Side-chain replacements in a minibinder against PSHAa1659

The target is UPF0434 protein PSHAa1659 from Pseudoalteromonas translucida.

Target sequence: MAFDTKLLEIIACPVCKGKLRFDKENSELISTAAKLAYPVIDDIPVLLENEARELSLDEVQKWNS

Starting binder: GKKYKPPAVTKDKDGTKKIAALDEDGKPVSVEVKPDGTIDITGDITKDEAKEIVKQAKNSPNMPKTDDQLKVLDEIEKALEENQ

Predicted starting complex, target first:
Amino acid sequence: MAFDTKLLEIIACPVCKGKLRFDKENSELISTAAKLAYPVIDDIPVLLENEARELSLDEVQKWNS
Amino acid sequence: GKKYKPPAVTKDKDGTKKIAALDEDGKPVSVEVKPDGTIDITGDITKDEAKEIVKQAKNSPNMPKTDDQLKVLDEIEKALEENQ
Repeated sequence: MAFDTKLLEIIACPVCKGKLRFDKENSELISTAAKLAYPVIDDIPVLLENEARELSLDEVQKWNS
Repeated sequence: GKKYKPPAVTKDKDGTKKIAALDEDGKPVSVEVKPDGTIDITGDITKDEAKEIVKQAKNSPNMPKTDDQLKVLDEIEKALEENQ
């Protein structure tokens, strides 16, 4: 089952409470403000800080443009 | 009865735990449990339906869960049961 982006309307970054963006290529939810990417595993978002990876500066700049 | 798509499980920095899901019509529903035990239910669901969402998430064999996600689900379930 594919990840339903409608869910983005009711979830937020657990660190900064900001909006999350879906990165379909990497199956991640992006928090540019917190500089974190949360994994989406089997279409299930994992919105836990200790499960997130840090965004590089290039990635942050990409998502902000 | 209603079926829910696999939910997002969140733990905020302040310790608030949340399960958020979409129902079959694509409408959002959520349950938040604050650190003091306060429960906020969002969406057109009852407390019993909220318990069913958590139960479905915990028991789904097709939804692999991390240990931390399971801990959050257990805490939400306990809070819902204590407020029945």

All structures and binding effects here are computed predictions, and none has been measured.

1. I41L and T42I change two residues in the binder's fourth strand, neither in steady contact with the target. The predicted interface is likely equal to that of the current lead, the starting design. The new side chains don't engage the target either, which probably explains the tie.

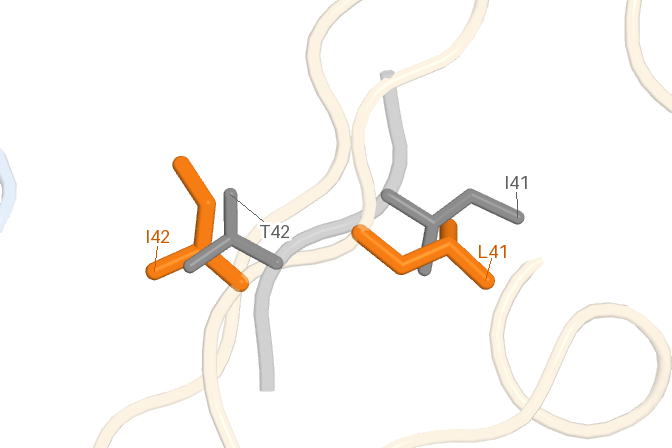
I41L and T42I, with old side chains gray and new ones orange; target residues, blue in the close-ups, are too distant to appear here. These views use one predicted model apiece and draw its polar contacts as dashes; the text goes by what most predictions agree on, which may be fewer bonds.

2. D40E and D67E lengthen two binder aspartates, in strand 4 and helix 2, that have no steady target partner. There is reason to expect neither stronger nor weaker binding. Both glutamates keep the charge and stay out of the interface.

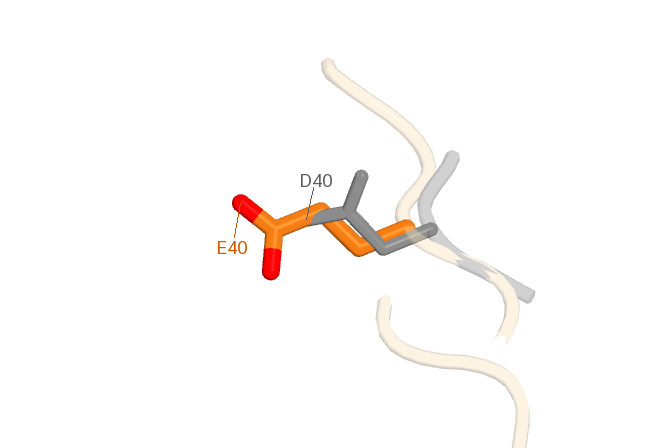
D40E, with no target residue near enough to draw.

3. P6F replaces a loop proline resting on target Ile44, and G26Q a strand 3 glycine grazing target Lys6. The model predicts unaltered binding. Binder Phe6 meets target Asp4 and Asp43 while binder Pro7 takes over at Ile44, so the changes may cancel.

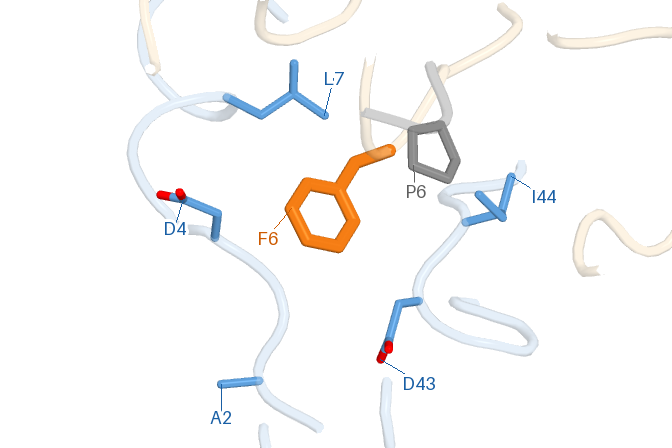
P6F near target Asp4, Leu7, Asp43 and Ile44.

4. This mutant combines A8G, D12S and P64R. In binder strand 1, Ala8 lies against target Pro45, while Asp12 touches target Pro14 and pairs with target Lys17; the binder's loop Pro64 meets target Asp42. Binding-wise, the mutant is predicted to be severely impaired. No reliable bound arrangement emerges. Glycine may loosen the strand, and losing proline may loosen the loop, but the effects can't be separated.

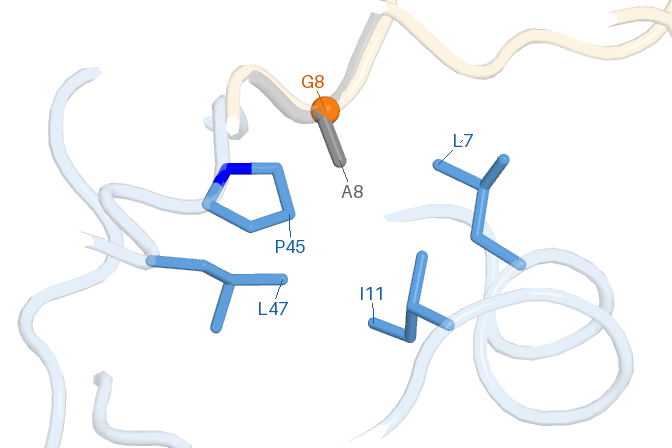
A8G near target Leu7, Ile11, Pro45 and Leu47.

5. K5E reverses a loop charge that pairs with target Asp4, and L22S replaces a strand 2 leucine nestled against target Asp4, Lys6 and Leu7. The predicted interface is likely worse than the current lead's. The binder can't be placed with confidence, so charge repulsion and lost hydrophobic packing are only plausible explanations.

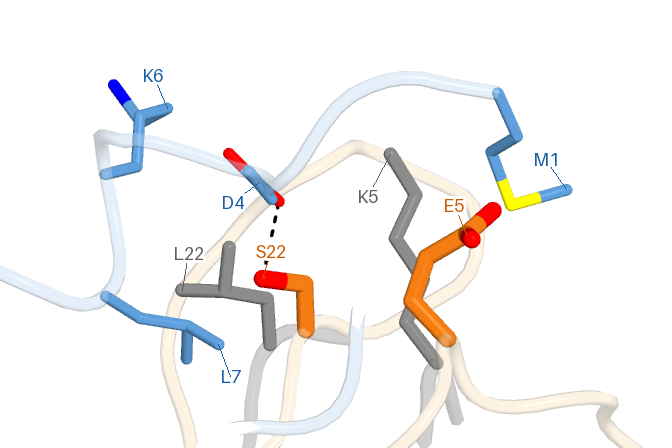
L22S and K5E near target Met1, Asp4, Lys6 and Leu7.

6. K11E changes a strand 1 residue whose backbone hydrogen-bonds to that of target Leu47. Binding is expected to be neither stronger nor weaker. Glutamate keeps that bond, presumably because main-chain pairing needs no particular charge.

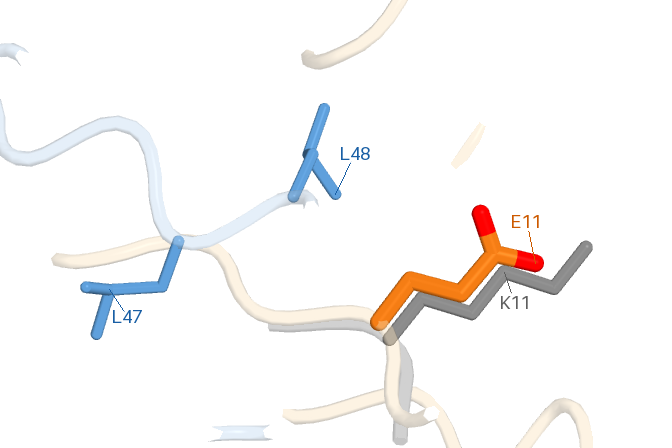
K11E beside target Leu47 and Leu48.

7. T10Q, T42I and Q69V come together. Binder Thr10, in strand 1, touches target Pro14 and Leu47; binder Thr42 has no steady partner; and binder Gln69, in helix 2, leans on target Val46. The model predicts improved binding, and this mutant becomes the current lead. Gln10 keeps the packing and adds a hydrogen bond to the backbone of target Ala12, Val69 brushes target Val46 and Leu48, and Ile42 stays clear. Binder Val9 also gains a backbone bond to target Pro45. Fuller strand pairing may help, though no single replacement can take the credit.

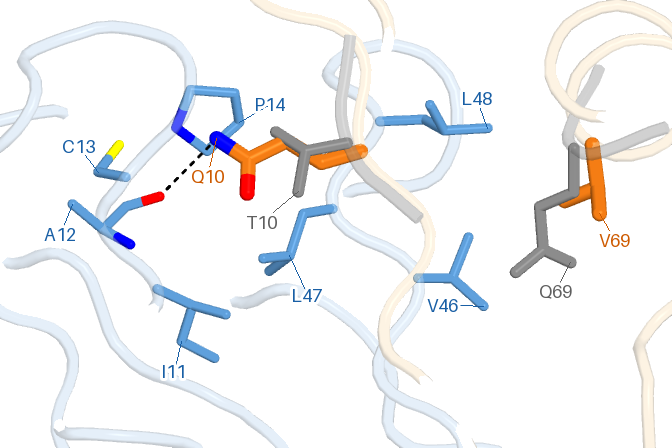
T10Q and Q69V with target Ala12, Pro14, Val46, Leu47 and Leu48.

8. T66Y replaces a loop threonine that touches and hydrogen-bonds to target Glu51. Predicted binding is slightly improved, so the replacement is carried forward. Tyrosine keeps the packing without the hydrogen bond, and binder Asp68 settles against target Leu48 and Glu51. A somewhat snugger local fit may account for the small gain.

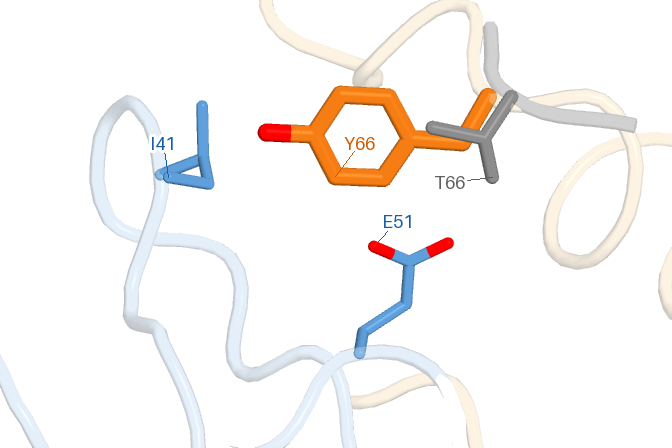
T66Y near target Ile41 and Glu51.

9. V29F enlarges a strand 3 valine that skims target Ile10, and M63Y replaces a loop methionine lying on target Ile44. The predicted interface is likely better than the current lead's, and both replacements are kept. Each aromatic residue retains its predecessor's contact, while binder Pro64 picks up target Val46. The rings may steady the binder against this hydrophobic surface, but the contacts don't reveal which matters.

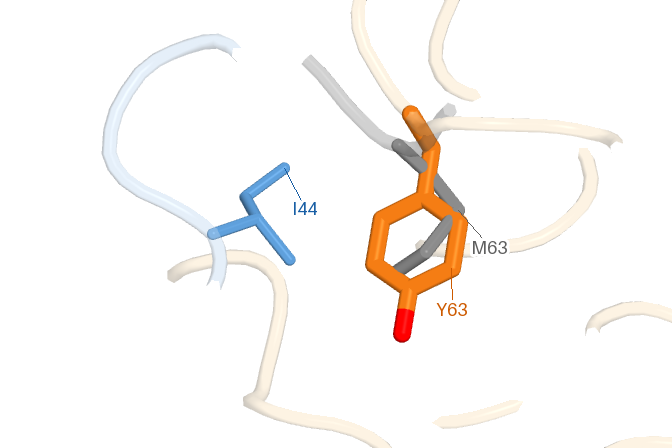
M63Y beside target Ile44.

10. K11M, S30N and Y63F alter, respectively, the binder residue backbone-paired with target Leu47, a strand 3 serine grazing target Ile10, and the tyrosine on target Ile44. There is reason to expect weaker binding. Met11 and Phe63 preserve those contacts, and Asn30 hydrogen-bonds to the Ile10 backbone. However, binder Leu22 loses target Leu7 and binder Asn62 loses target Asp42, which may outweigh the new bond.

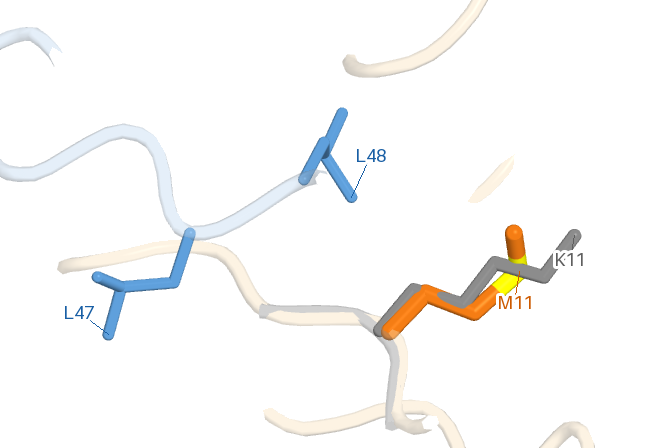
K11M beside target Leu47 and Leu48.

11. Q10M replaces the glutamine that bonds to target Ala12 and touches target Pro14 and Leu47, while Y66T reverts the tyrosine on target Glu51. The model predicts essentially unaltered binding. Binder Met10 lies against target Ile11 and Leu47, and binder Thr66 regains its hydrogen bond to Glu51. Both sites seem to accept alternative contacts.

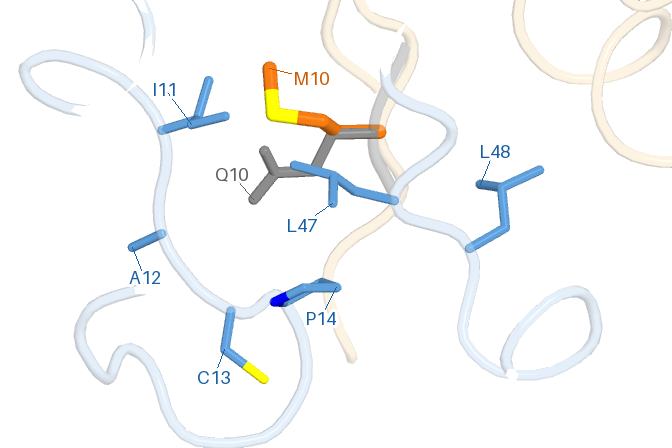
Q10M near target Ile11, Ala12, Pro14 and Leu47.

12. Q10A trims that same glutamine, with its contacts to target Ala12, Pro14 and Leu47, to a methyl group. Binding-wise, the mutant is predicted to be unchanged. Alanine touches only Leu47, suggesting that the glutamine's hydrogen bond and Pro14 packing contribute little.

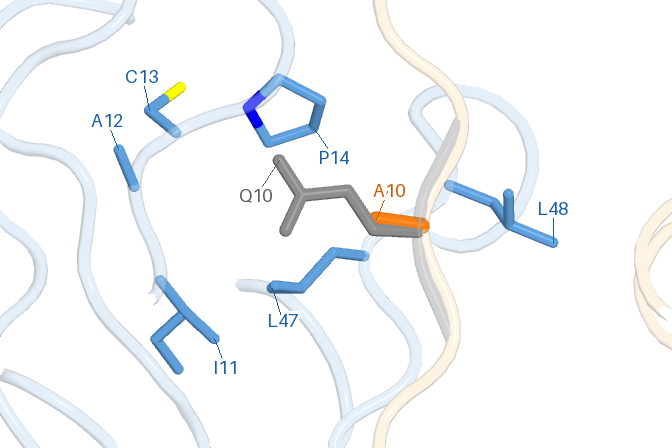
Q10A near target Ala12, Pro14 and Leu47.

13. K11W, Y63F and P64V change the lysine backbone-paired with target Leu47, the tyrosine on target Ile44, and the proline now covering target Ile41, Ile44 and Val46. The predicted interface is likely worse than the current lead's. Binder Trp11 adds target Leu48, and binder Phe63 reaches all three of the proline's partners, but Val64 makes no steady contact. The proline's packing and control of loop shape may be hard to replace.

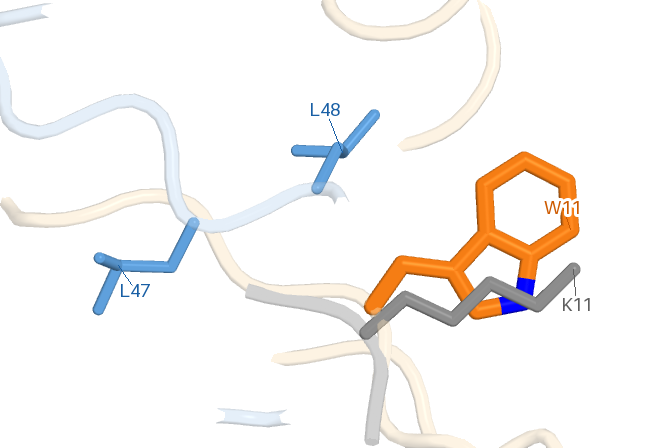
K11W beside target Leu47 and Leu48.

14. A21G shrinks a strand 2 alanine in faint contact with target Leu7 and Ile10, and Y66A removes the ring on target Glu51. Binding is expected to stay about the same. Binder Gly21 and Ala66 only graze those partners, which suggests the tyrosine's contribution is small.

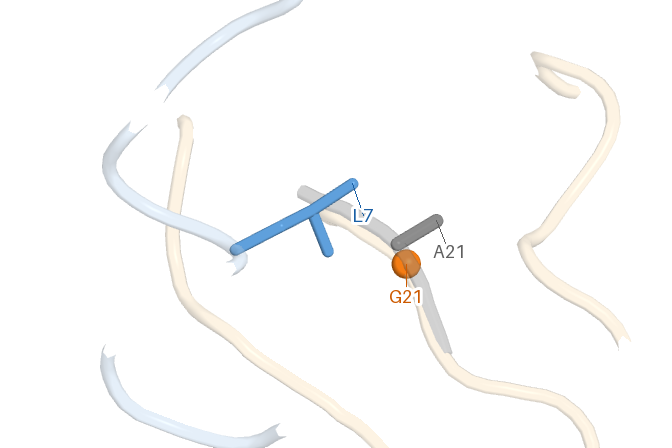
A21G near target Leu7.

15. This mutant carries L22N, N62Y and D68W. Binder Leu22 sits against target Asp4, Lys6 and Leu7, the binder's loop Asn62 against target Asp42, and its helix 2 Asp68 against target Leu48 and the like-charged Glu51. The model predicts greatly impaired binding. Asn22 keeps only Leu7, Tyr62 adds target Ile44, and Trp68 rests on target Val46 and Leu48. Binder Val9 and Lys11 lose their backbone bonds to the target, so the added bulk or the missing leucine may pull the paired strands apart.

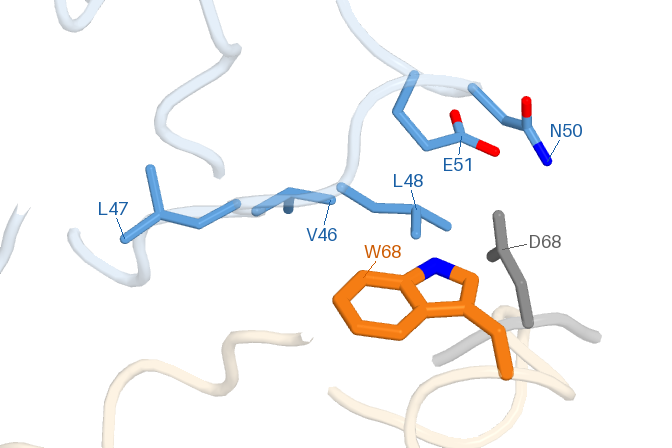
D68W near target Val46, Leu47, Leu48, Asn50 and Glu51.

16. P28L, P64Y and Y66N replace the strand 3 proline on target Ile10, the loop proline on target Ile41, Ile44 and Val46, and the tyrosine on target Glu51. Binding-wise, the mutant is predicted to be impaired. Binder Leu28 spreads across target Lys6, Leu7, Glu9 and Ile10, but binder Tyr64 has no steady partner and Asn66 makes only glancing contact. Disengagement at position 64 is again a plausible cause.

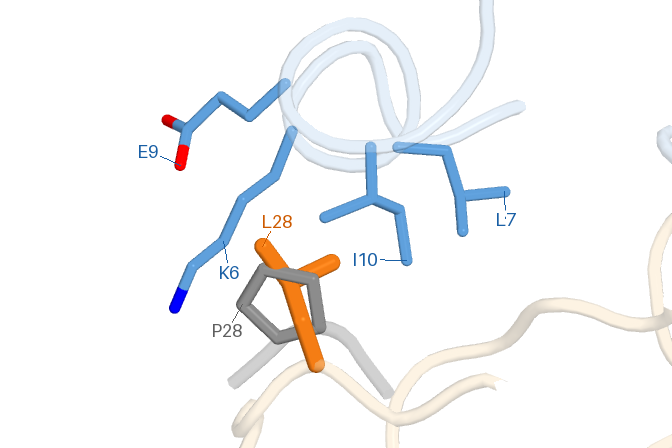
P28L near target Lys6, Leu7, Glu9 and Ile10.

17. D12I replaces the strand 1 aspartate resting on target Pro14. The predicted interface is likely worse than the current lead's. Isoleucine hardly reaches Pro14, binder Gln10 loses target Ala12 and Pro14, and binder Lys13 loses target Val15. Those neighbors' losses are tolerated separately in other mutants, so the branched side chain may be shifting this whole stretch.

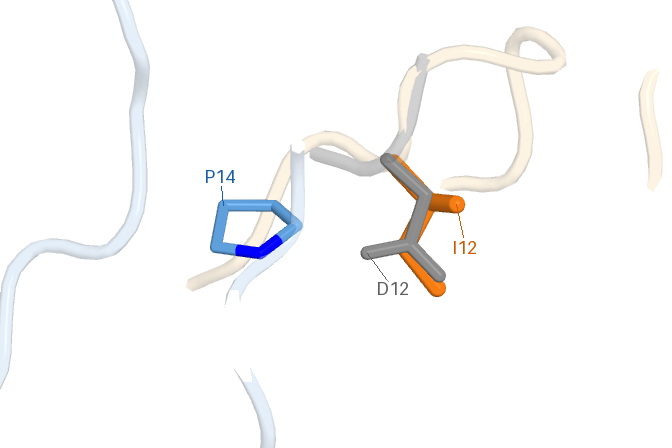
D12I beside target Pro14.

The best design overall is mutant 9, which carries T10Q, V29F, T42I, M63Y, T66Y and Q69V. It is predicted to bind far better than the start, with a confidently modelled interface.

Final binder: GKKYKPPAVQKDKDGTKKIAALDEDGKPFSVEVKPDGTIDIIGDITKDEAKEIVKQAKNSPNYPKYDDVLKVLDEIEKALEENQ

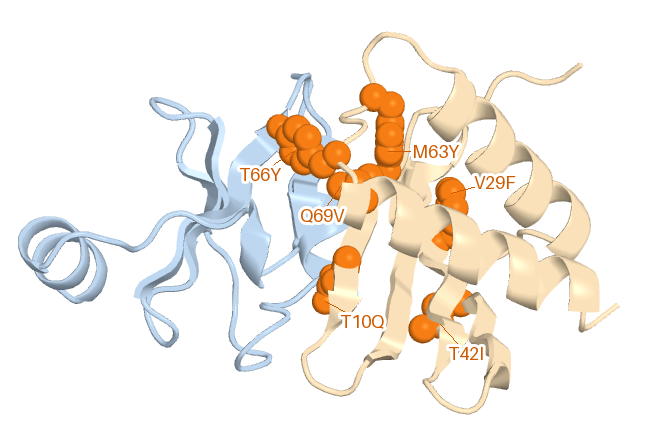
The final complex, with the target pale blue, the binder pale orange and side chains that differ from the start as orange spheres.

For this target, the predictions favor a binder strand whose positions 9 and 11 pair with the backbone of target Pro45 and Leu47. Side chains there have some freedom: binder position 10 takes glutamine or alanine, and position 11 either charge. At binder position 12, beside target Pro14, aspartate is preferred to isoleucine.

Around that strand, they favor covering two hydrophobic patches. Binder Ala20, Leu22 and Pro28 cover target Leu7 and Ile10, while binder Tyr63 and Pro64 cover target Ile41, Ile44 and Val46. Binder Phe29, Tyr63 and Val69 belong to favorable combinations, and Tyr66 adds only a little.

The predictions argue against making binder position 22 polar, replacing Pro64 or changing Tyr63 to phenylalanine, although each appears only alongside other replacements. They also disfavor gaining side-chain contacts at the cost of the backbone pairing.